Design review of a nanobody against Alba

The target was the DNA/RNA-binding protein Alba from Candidatus Woesearchaeota, possibly a single domain of it: MQGNLFVGTKPVMNYVTGLVMQLTTKGATTVTVKARGKFISKAVDIAEVATKRFLQGQAKISDITTNSESFKNADGKDVTVSTITITVSKI

The starting binder was a nanobody of 122 residues: QWQLVESGGGLVQAGGSLRLSCTASGFKFKKTFMGWYRQTAGNEREWVAFIIDYDFIFYADSVKGRFTISRDNAKNTVYLQMNSLKPEDTAVYYCAAFGEKTRNFDGIKMYWGQGTPVTVSS

Backbone model:
Amino acid sequence: MQGNLFVGTKPVMNYVTGLVMQLTTKGATTVTVKARGKFISKAVDIAEVATKRFLQGQAKISDITTNSESFKNADGKDVTVSTITITVSKI
Amino acid sequence: QWQLVESGGGLVQAGGSLRLSCTASGFKFKKTFMGWYRQTAGNEREWVAFIIDYDFIFYADSVKGRFTISRDNAKNTVYLQMNSLKPEDTAVYYCAAFGEKTRNFDGIKMYWGQGTPVTVSS
Repeated sequence: MQGNLFVGTKPVMNYVTGLVMQLTTKGATTVTVKARGKFISKAVDIAEVATKRFLQGQAKISDITTNSESFKNADGKDVTVSTITITVSKI
Repeated sequence: QWQLVESGGGLVQAGGSLRLSCTASGFKFKKTFMGWYRQTAGNEREWVAFIIDYDFIFYADSVKGRFTISRDNAKNTVYLQMNSLKPEDTAVYYCAAFGEKTRNFDGIKMYWGQGTPVTVSS
């Protein structure tokens, strides 16, 4: 079973709690942590704290991929943002 | 200054029970995240259970249904009730507390007790 977590403006601990719940209570074996632009560093923090602090010995970061996404905003201007997808897996 | 003191470890036969205690001082007990971890010789410390300020309780798969974490705020104490113990539960058990910085992850600090040994004989 695979879970997803999209990082936004909520406190970091809300995301960590959600990640832990998916891996422990909801039975996911992997969860992808996804973020765009300014939230990329926060996604890394969430994954690191979850695997290295909270779930020591029980979960790991198994993959990291990056990409670029382009779209037109409401003003019709082209916008390109960096994205990250971090896969956290049960050990 | 934060201090965590574990107690309740010892030797027990497989199938038996132990109750670990961790008494905390020097911080606001209600506003912290508390957990239990364990470590066998030559291995990294592994997570066992959490209790978070919002009454969220989480267990590692290897202990679900056998271990129960709880807290007593009046005594500044967190407990781990360990039932149906197995030889693979043999480890030094550590209490941990996490400092609170909900907006800034770099500031989360882990505090550890000295550990309490648990041996489960077959």

The site was a largely helical face of Alba, with hydrophobic side chains such as Val12, Met13, Val20, Met21, Val49 and Phe54, the charged Asp45 and Arg53, and a loop from Leu55 to Gln58. The nanobody met the helices mainly with its CDRs and the loop with its framework. Residues are numbered sequentially along each chain, without an antibody numbering scheme. All structures and binding outcomes here were predicted from modeled complexes, and none was measured. Each step made substitutions in the reference, meaning the best binder up to that point, and was compared with it.

Step 1 made Lys109Leu in CDR3, where the lysine only grazed target Arg53. Predicted affinity fell, and the starting design remained the reference. The variant could not be placed reliably on the target, and so faint an original contact did not explain the loss.

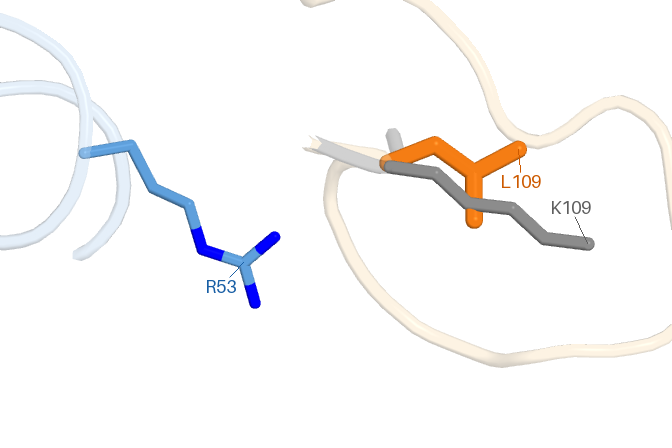
Lys109Leu overlaid on the earlier pose, with the old side chain in gray, the new one in orange and target Arg53 in blue. In every panel, a dashed line is a polar contact in that particular model; some don't hold up in repeat predictions, and the text doesn't count them.

Step 2, Phe58Met, replaced a CDR2 ring that lay against target Val20 and Met21. It came out behind in the prediction and was dropped. No dependable binding arrangement emerged, but a flexible methionine may have covered this hydrophobic patch less well than a flat, rigid ring.

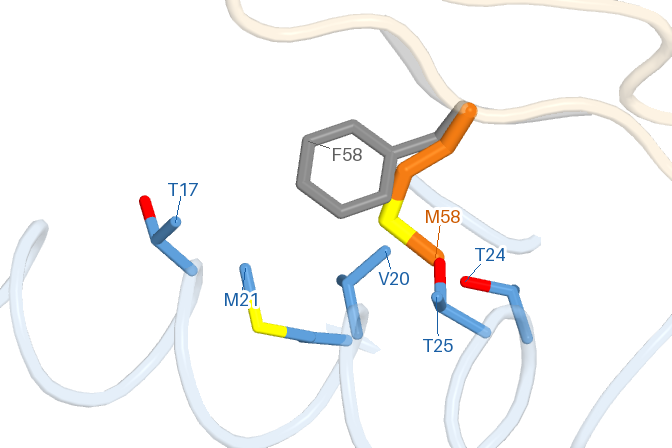
Phe58Met overlaid on the earlier pose, with target Thr17, Val20, Met21, Thr24 and Thr25.

Step 3 combined Phe105Met + Asp106Gly in CDR3. The phenylalanine touched target Val12, Asp45 and Val49, while the aspartate sat near the like charge of target Asp45. The pair was expected to reduce affinity and was not kept. The modeled complex was uncertain. Any relief of charge repulsion may have been outweighed by altered packing or a looser loop.

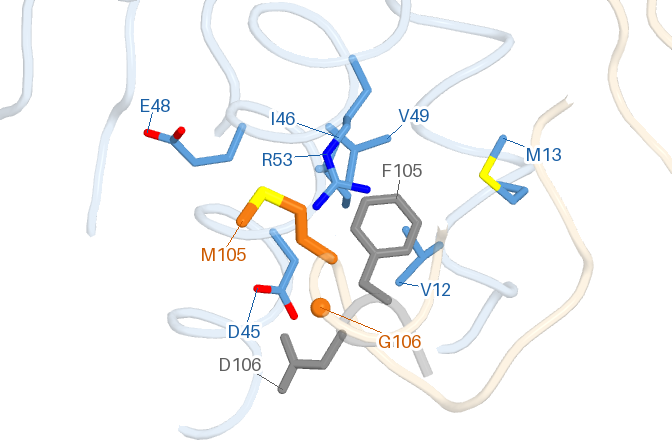
Phe105Met + Asp106Gly near target Val12, Asp45, Val49 and Arg53.

Step 4 introduced Phe33Ile + Thr102Phe + Met110Glu. In CDR1, Phe33 rested on target Met13; in CDR3, Thr102 had no lasting contact and Met110 leaned on target Arg53. Predicted affinity declined, leaving the reference unchanged. Without a trustworthy pose, the loss could not be assigned to any one substitution.

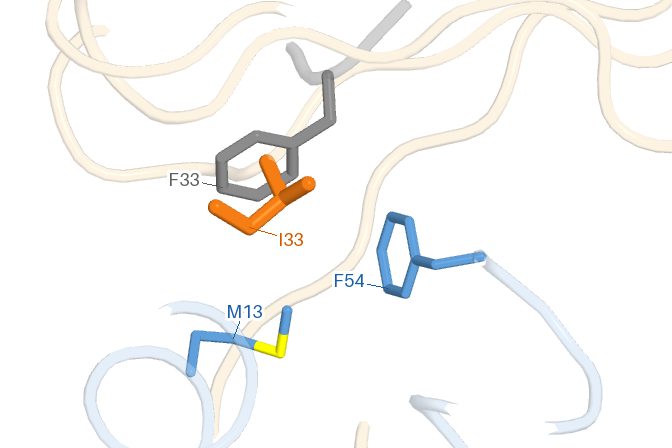
Phe33Ile beside target Met13 and Phe54.

Step 5 made Phe105Ile alone, replacing the CDR3 ring that met target Val12, Asp45 and Val49. Predicted affinity rose, and the variant became the reference. The isoleucine lay against target Asp45, Val49 and Arg53, and framework Arg45 of the binder gained a hydrogen bond to target Gln56. A compact, branched hydrophobic side chain probably fitted this helix surface better than the ring, perhaps letting the framework settle too.

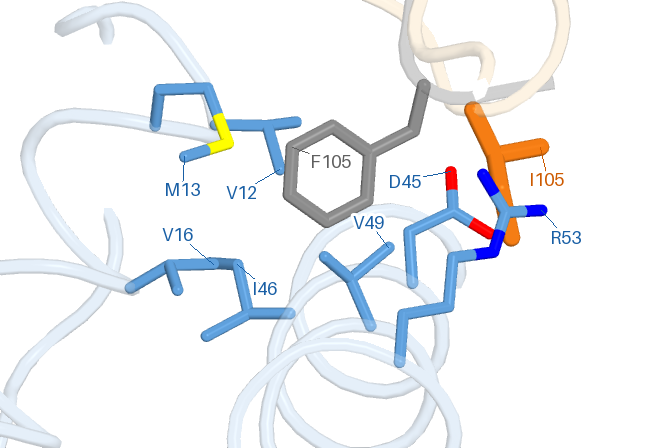
Phe105Ile with target Val12, Asp45, Val49 and Arg53.

Step 6 tried Phe56Ile + Ile105Asn, changing a CDR2 contact with target Met21 and the CDR3 contact with target Asp45, Val49 and Arg53. The variant came out far behind in the prediction and was discarded. It had no reliable placement. Shrinking one hydrophobic side chain and making another polar plausibly weakened separate parts of the interface at once, though their shares were unknown.

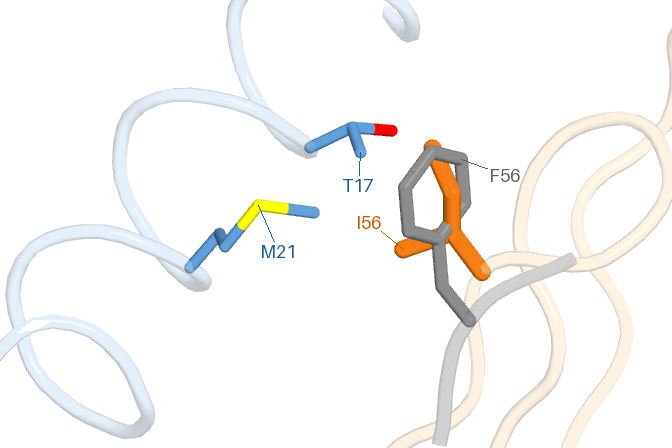
Phe56Ile next to target Thr17 and Met21.

Step 7, Arg103Asp, reversed the charge of a CDR3 residue that hydrogen-bonded to the backbone of target Thr9 and touched target Pro11. The substitution was expected to reduce affinity, so the reference stood. The new contacts were uncertain; in this version of the loop, a short aspartate may have been unable to replace what the long arginine supplied.

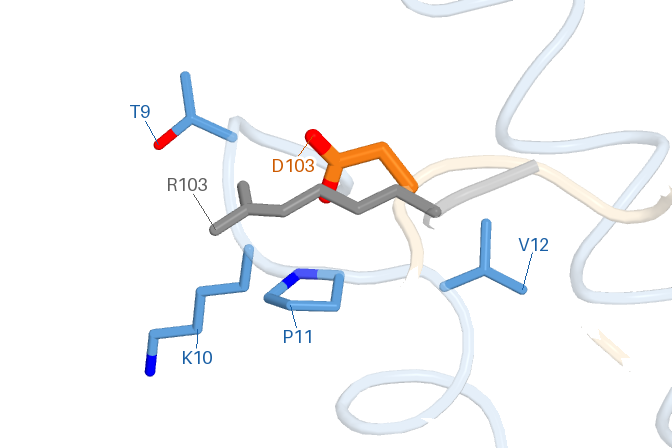
Arg103Asp alongside target Thr9, Lys10, Pro11 and Val12.

Step 8 brought together Phe98Tyr + Lys101Arg + Met110Glu in CDR3. Binder Phe98 contacted target Arg53 and Phe54, binder Lys101 had no consistent partner, and binder Met110 touched target Arg53. Predicted affinity fell, and the set was left behind. No convincing complex was available to show which change was responsible.

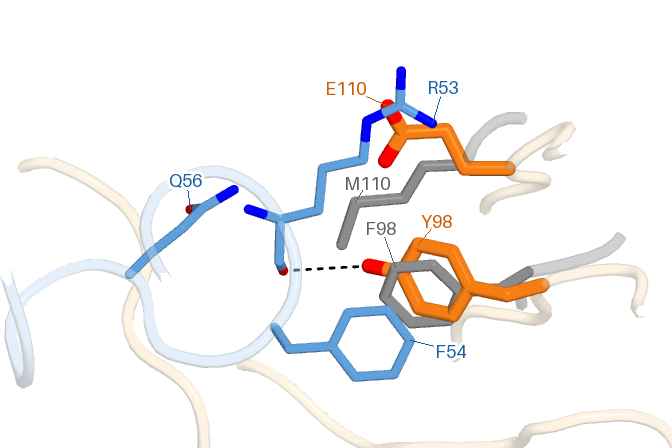
Phe98Tyr + Met110Glu with target Arg53, Phe54 and Gln56.

Step 9 made Phe50Trp + Phe98Trp + Ile108Ala. In CDR2, Phe50 touched target Val20 and Phe54. In CDR3, Phe98 met target Arg53 and Phe54, while Ile108 lay on target Val12 and Met13 and made a backbone hydrogen bond to target Arg53. The combination came out behind in the prediction and was not adopted. Both tryptophans contacted target Phe54, with binder Trp50 also bonding to its backbone and binder Trp98 also reaching target Met13 and Arg53. The alanine, however, held no stable contact, binder Tyr37 stopped packing against target Phe54, and binder Arg45 lost its bond to target Gln56. The larger rings apparently did not make up for these losses and may have contributed to them.

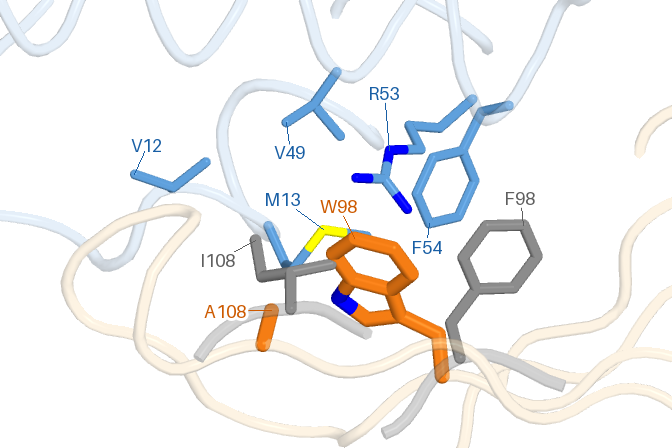
Phe98Trp + Ile108Ala among target Val12, Met13, Val49, Arg53 and Phe54.

Step 10 was Ile108Leu, at the CDR3 position that touched target Val12 and Met13 and bonded through its backbone to target Arg53. Predicted affinity dropped, and the reference kept its isoleucine. The variant's pose was unresolved. Since the two side chains are alike in size and hydrophobicity, branching probably mattered in the loop as it then stood.

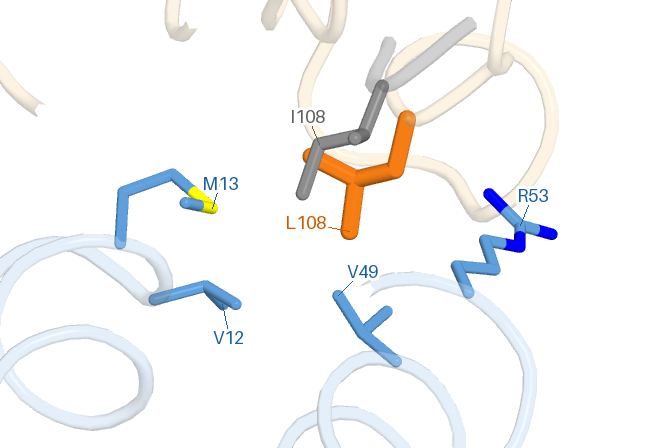
Ile108Leu near target Val12, Met13, Val49 and Arg53.

Step 11 took Phe98Tyr by itself, adding a hydroxyl to the CDR3 ring that sat against target Arg53 and Phe54. It came out about level in the prediction, and the reference was retained. The tyrosine touched target Met13 and Phe54, and binder Met110 gained contact with target Phe54, but binder Arg45 lost its bond to target Gln56. These shifts may have cancelled out, and the tyrosine alone seemed insufficient to explain step 8.

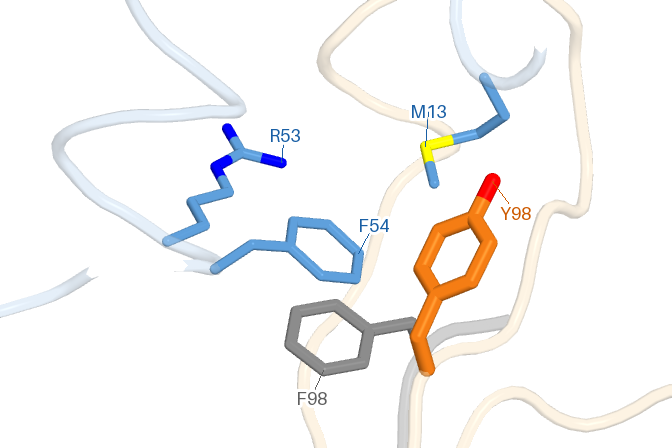
Phe98Tyr with target Met13, Arg53 and Phe54.

Step 12 changed CDR3 with Glu100Met + Asp106Arg + Met110Glu. Binder Glu100 lay against target Met13, binder Asp106 had no persistent contact, and binder Met110 rested on target Arg53. The set was expected to enhance affinity and was carried forward. Binder Glu110 kept the packing against target Arg53 and added a salt bridge to it. Binder Met100 still touched target Met13, although binder Ile108 no longer did, and the new arginine found no regular partner. Charge pairing and a better hydrophobic match for target Met13 were both plausible reasons. Neither was isolated, and Met110Glu had also been part of the losing sets in steps 4 and 8.

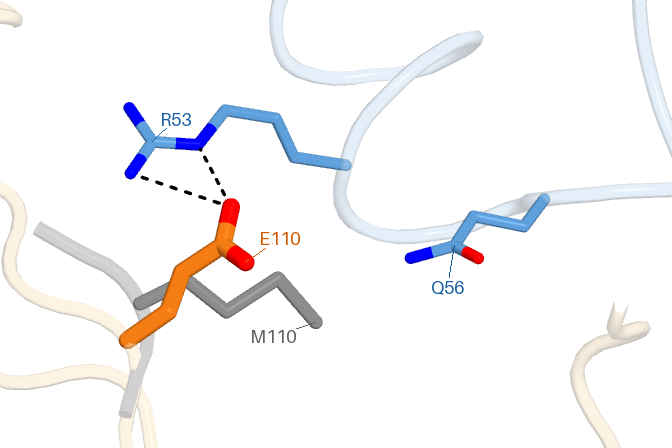
Met110Glu beside target Arg53 and Gln56.

Step 13 paired Arg103Asp + Ile108Leu in CDR3. By then the arginine only brushed target Val12, while the isoleucine touched target Val49 and Arg53 and kept its backbone bond to the latter. The pair came out ahead in the prediction and gave the new reference. The aspartate nestled against target Pro11 and Val12 and hydrogen-bonded to the backbone of that valine. The leucine contacted target Arg53 without the backbone bond. Each substitution had lost when tried alone on an earlier reference. Step 12 may have reshaped the loop so that the arginine had little left to give up, or the two changes may have depended on each other.

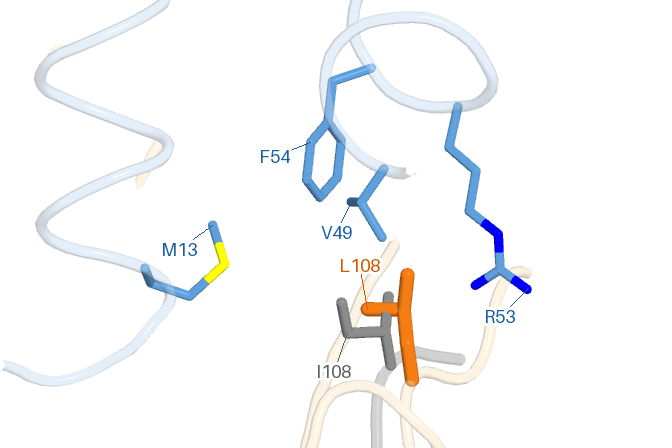
Ile108Leu with target Met13, Val49, Arg53 and Phe54.

Step 14, Asp55Gly, removed a CDR2 side chain that had no sustained contact with Alba. Predicted affinity was essentially unchanged, and the aspartate stayed. The glycine made no lasting contact either, which fitted a position outside the interface. Binder Phe50 lost its contact with target Leu55 at no evident cost.

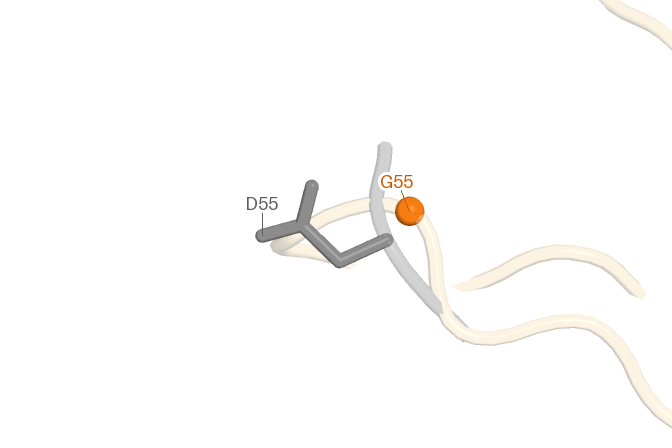
Asp55Gly, with no target residue near enough to be drawn.

Step 15 made Phe50Ile + Met100Val. The CDR2 phenylalanine spanned target Val20, Phe54 and Leu55, and the CDR3 methionine touched target Met13. Predicted affinity fell, and neither substitution was kept. The new isoleucine reached only target Phe54, and the valine had no steady hold on Alba. Binder Ile52 picked up target Phe54, while binder Asp103 stopped packing against target Val12. Both replacements were probably too short to cover the same surface.

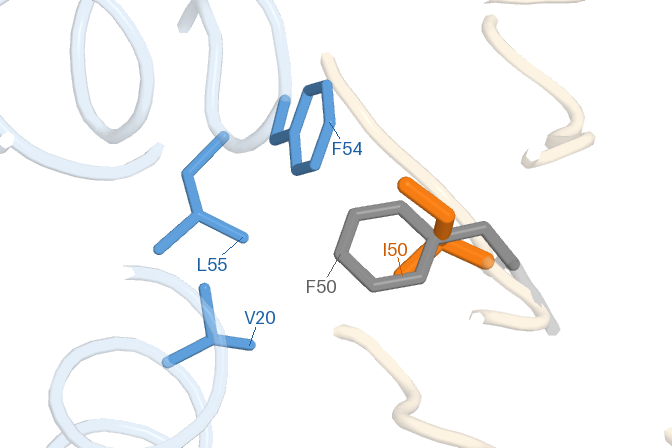
Phe50Ile near target Val20, Phe54 and Leu55.

Step 16 tried Phe58His + Glu110Asp. The CDR2 ring covered target Thr17, Val20 and Met21, and the CDR3 glutamate both lay along target Arg53 and formed a salt bridge with it. The pair was expected to reduce affinity greatly and was set aside. The histidine kept target Met21 and hydrogen-bonded to target Thr24 and Thr25, while the aspartate kept the salt bridge but not the packing. The contacts of binder Arg45 with target Gln56 and binder Phe50 with target Leu55 also disappeared. Polar bonds seemed a poor exchange for close packing, although neither substitution could be blamed alone.

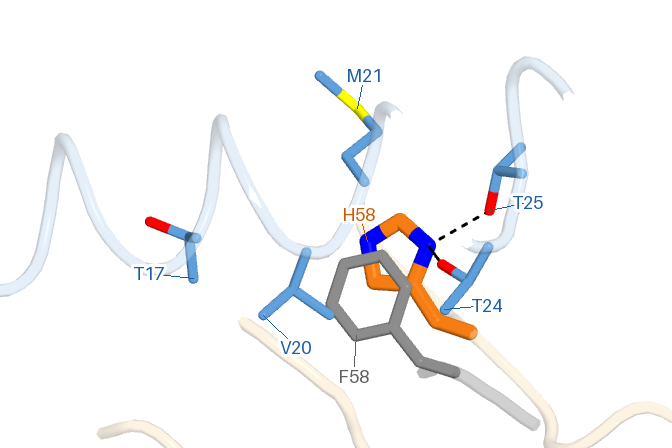
Phe58His with target Thr17, Val20, Met21, Thr24 and Thr25.

Step 17, Gly99Arg, added a long, charged side chain at a CDR3 position with no regular target contact. Predicted affinity rose, and the variant became the reference. The arginine did not steadily touch Alba either, while binder Phe33 lost contact with target Phe54 and binder Phe50 with target Val20 and Leu55. The contacts did not explain the gain; an indirect effect on loop shape or charge was possible.

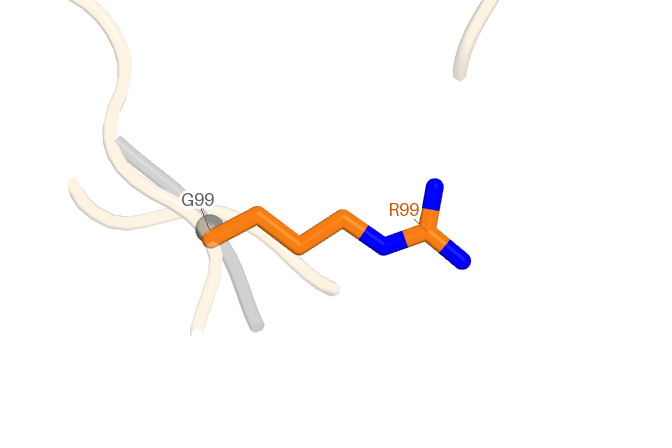
Gly99Arg, with no target residue within drawing distance.

The best design overall came from step 17 and carried Gly99Arg + Glu100Met + Arg103Asp + Phe105Ile + Asp106Arg + Ile108Leu + Met110Glu, all in CDR3. It came out far ahead of the starting nanobody in the prediction, and its interface was modeled with confidence.

Its sequence was: QWQLVESGGGLVQAGGSLRLSCTASGFKFKKTFMGWYRQTAGNEREWVAFIIDYDFIFYADSVKGRFTISRDNAKNTVYLQMNSLKPEDTAVYYCAAFRMKTDNIRGLKEYWGQGTPVTVSS

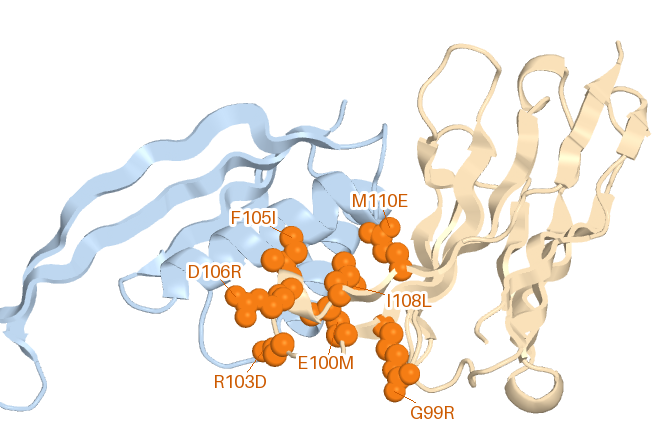
The whole final complex, with Alba in pale blue, the nanobody in pale orange and the side chains that differ from the start as orange spheres.

The predictions favored a binder that covered Alba's hydrophobic face with aromatic rings: Phe33 on target Met13, Phe50 and Phe98 on target Phe54, and Phe56 and Phe58 around target Met21. Tyrosine was tolerated at binder position 98. The framework contacts were never substituted, so their support was structural only. Binder Tyr37, Arg45 and Trp47 held the target stretch from Arg53 to Gln58, binder Asp61 paired with target Lys90, and binder Lys64 bonded to the backbone of target Thr24.

In CDR3, the predictions favored a compact, branched hydrophobic residue at 105 against target Asp45 and Val49, and arginine over glycine at 99 for reasons unseen. Within combinations, they favored methionine at 100 on target Met13, aspartate at 103 at the backbone of target Val12, leucine at 108 against target Val49 and Arg53, and a glutamate at 110 long enough both to lie along target Arg53 and to pair with its charge. They went against variants that made the CDR2 rings smaller or more polar, shortened binder residues 100, 108 or 110, or put a polar residue at 105, though most of that evidence came from grouped substitutions. The preferences at binder positions 103 and 108 depended on the rest of the loop and should be checked again whenever CDR3 changes.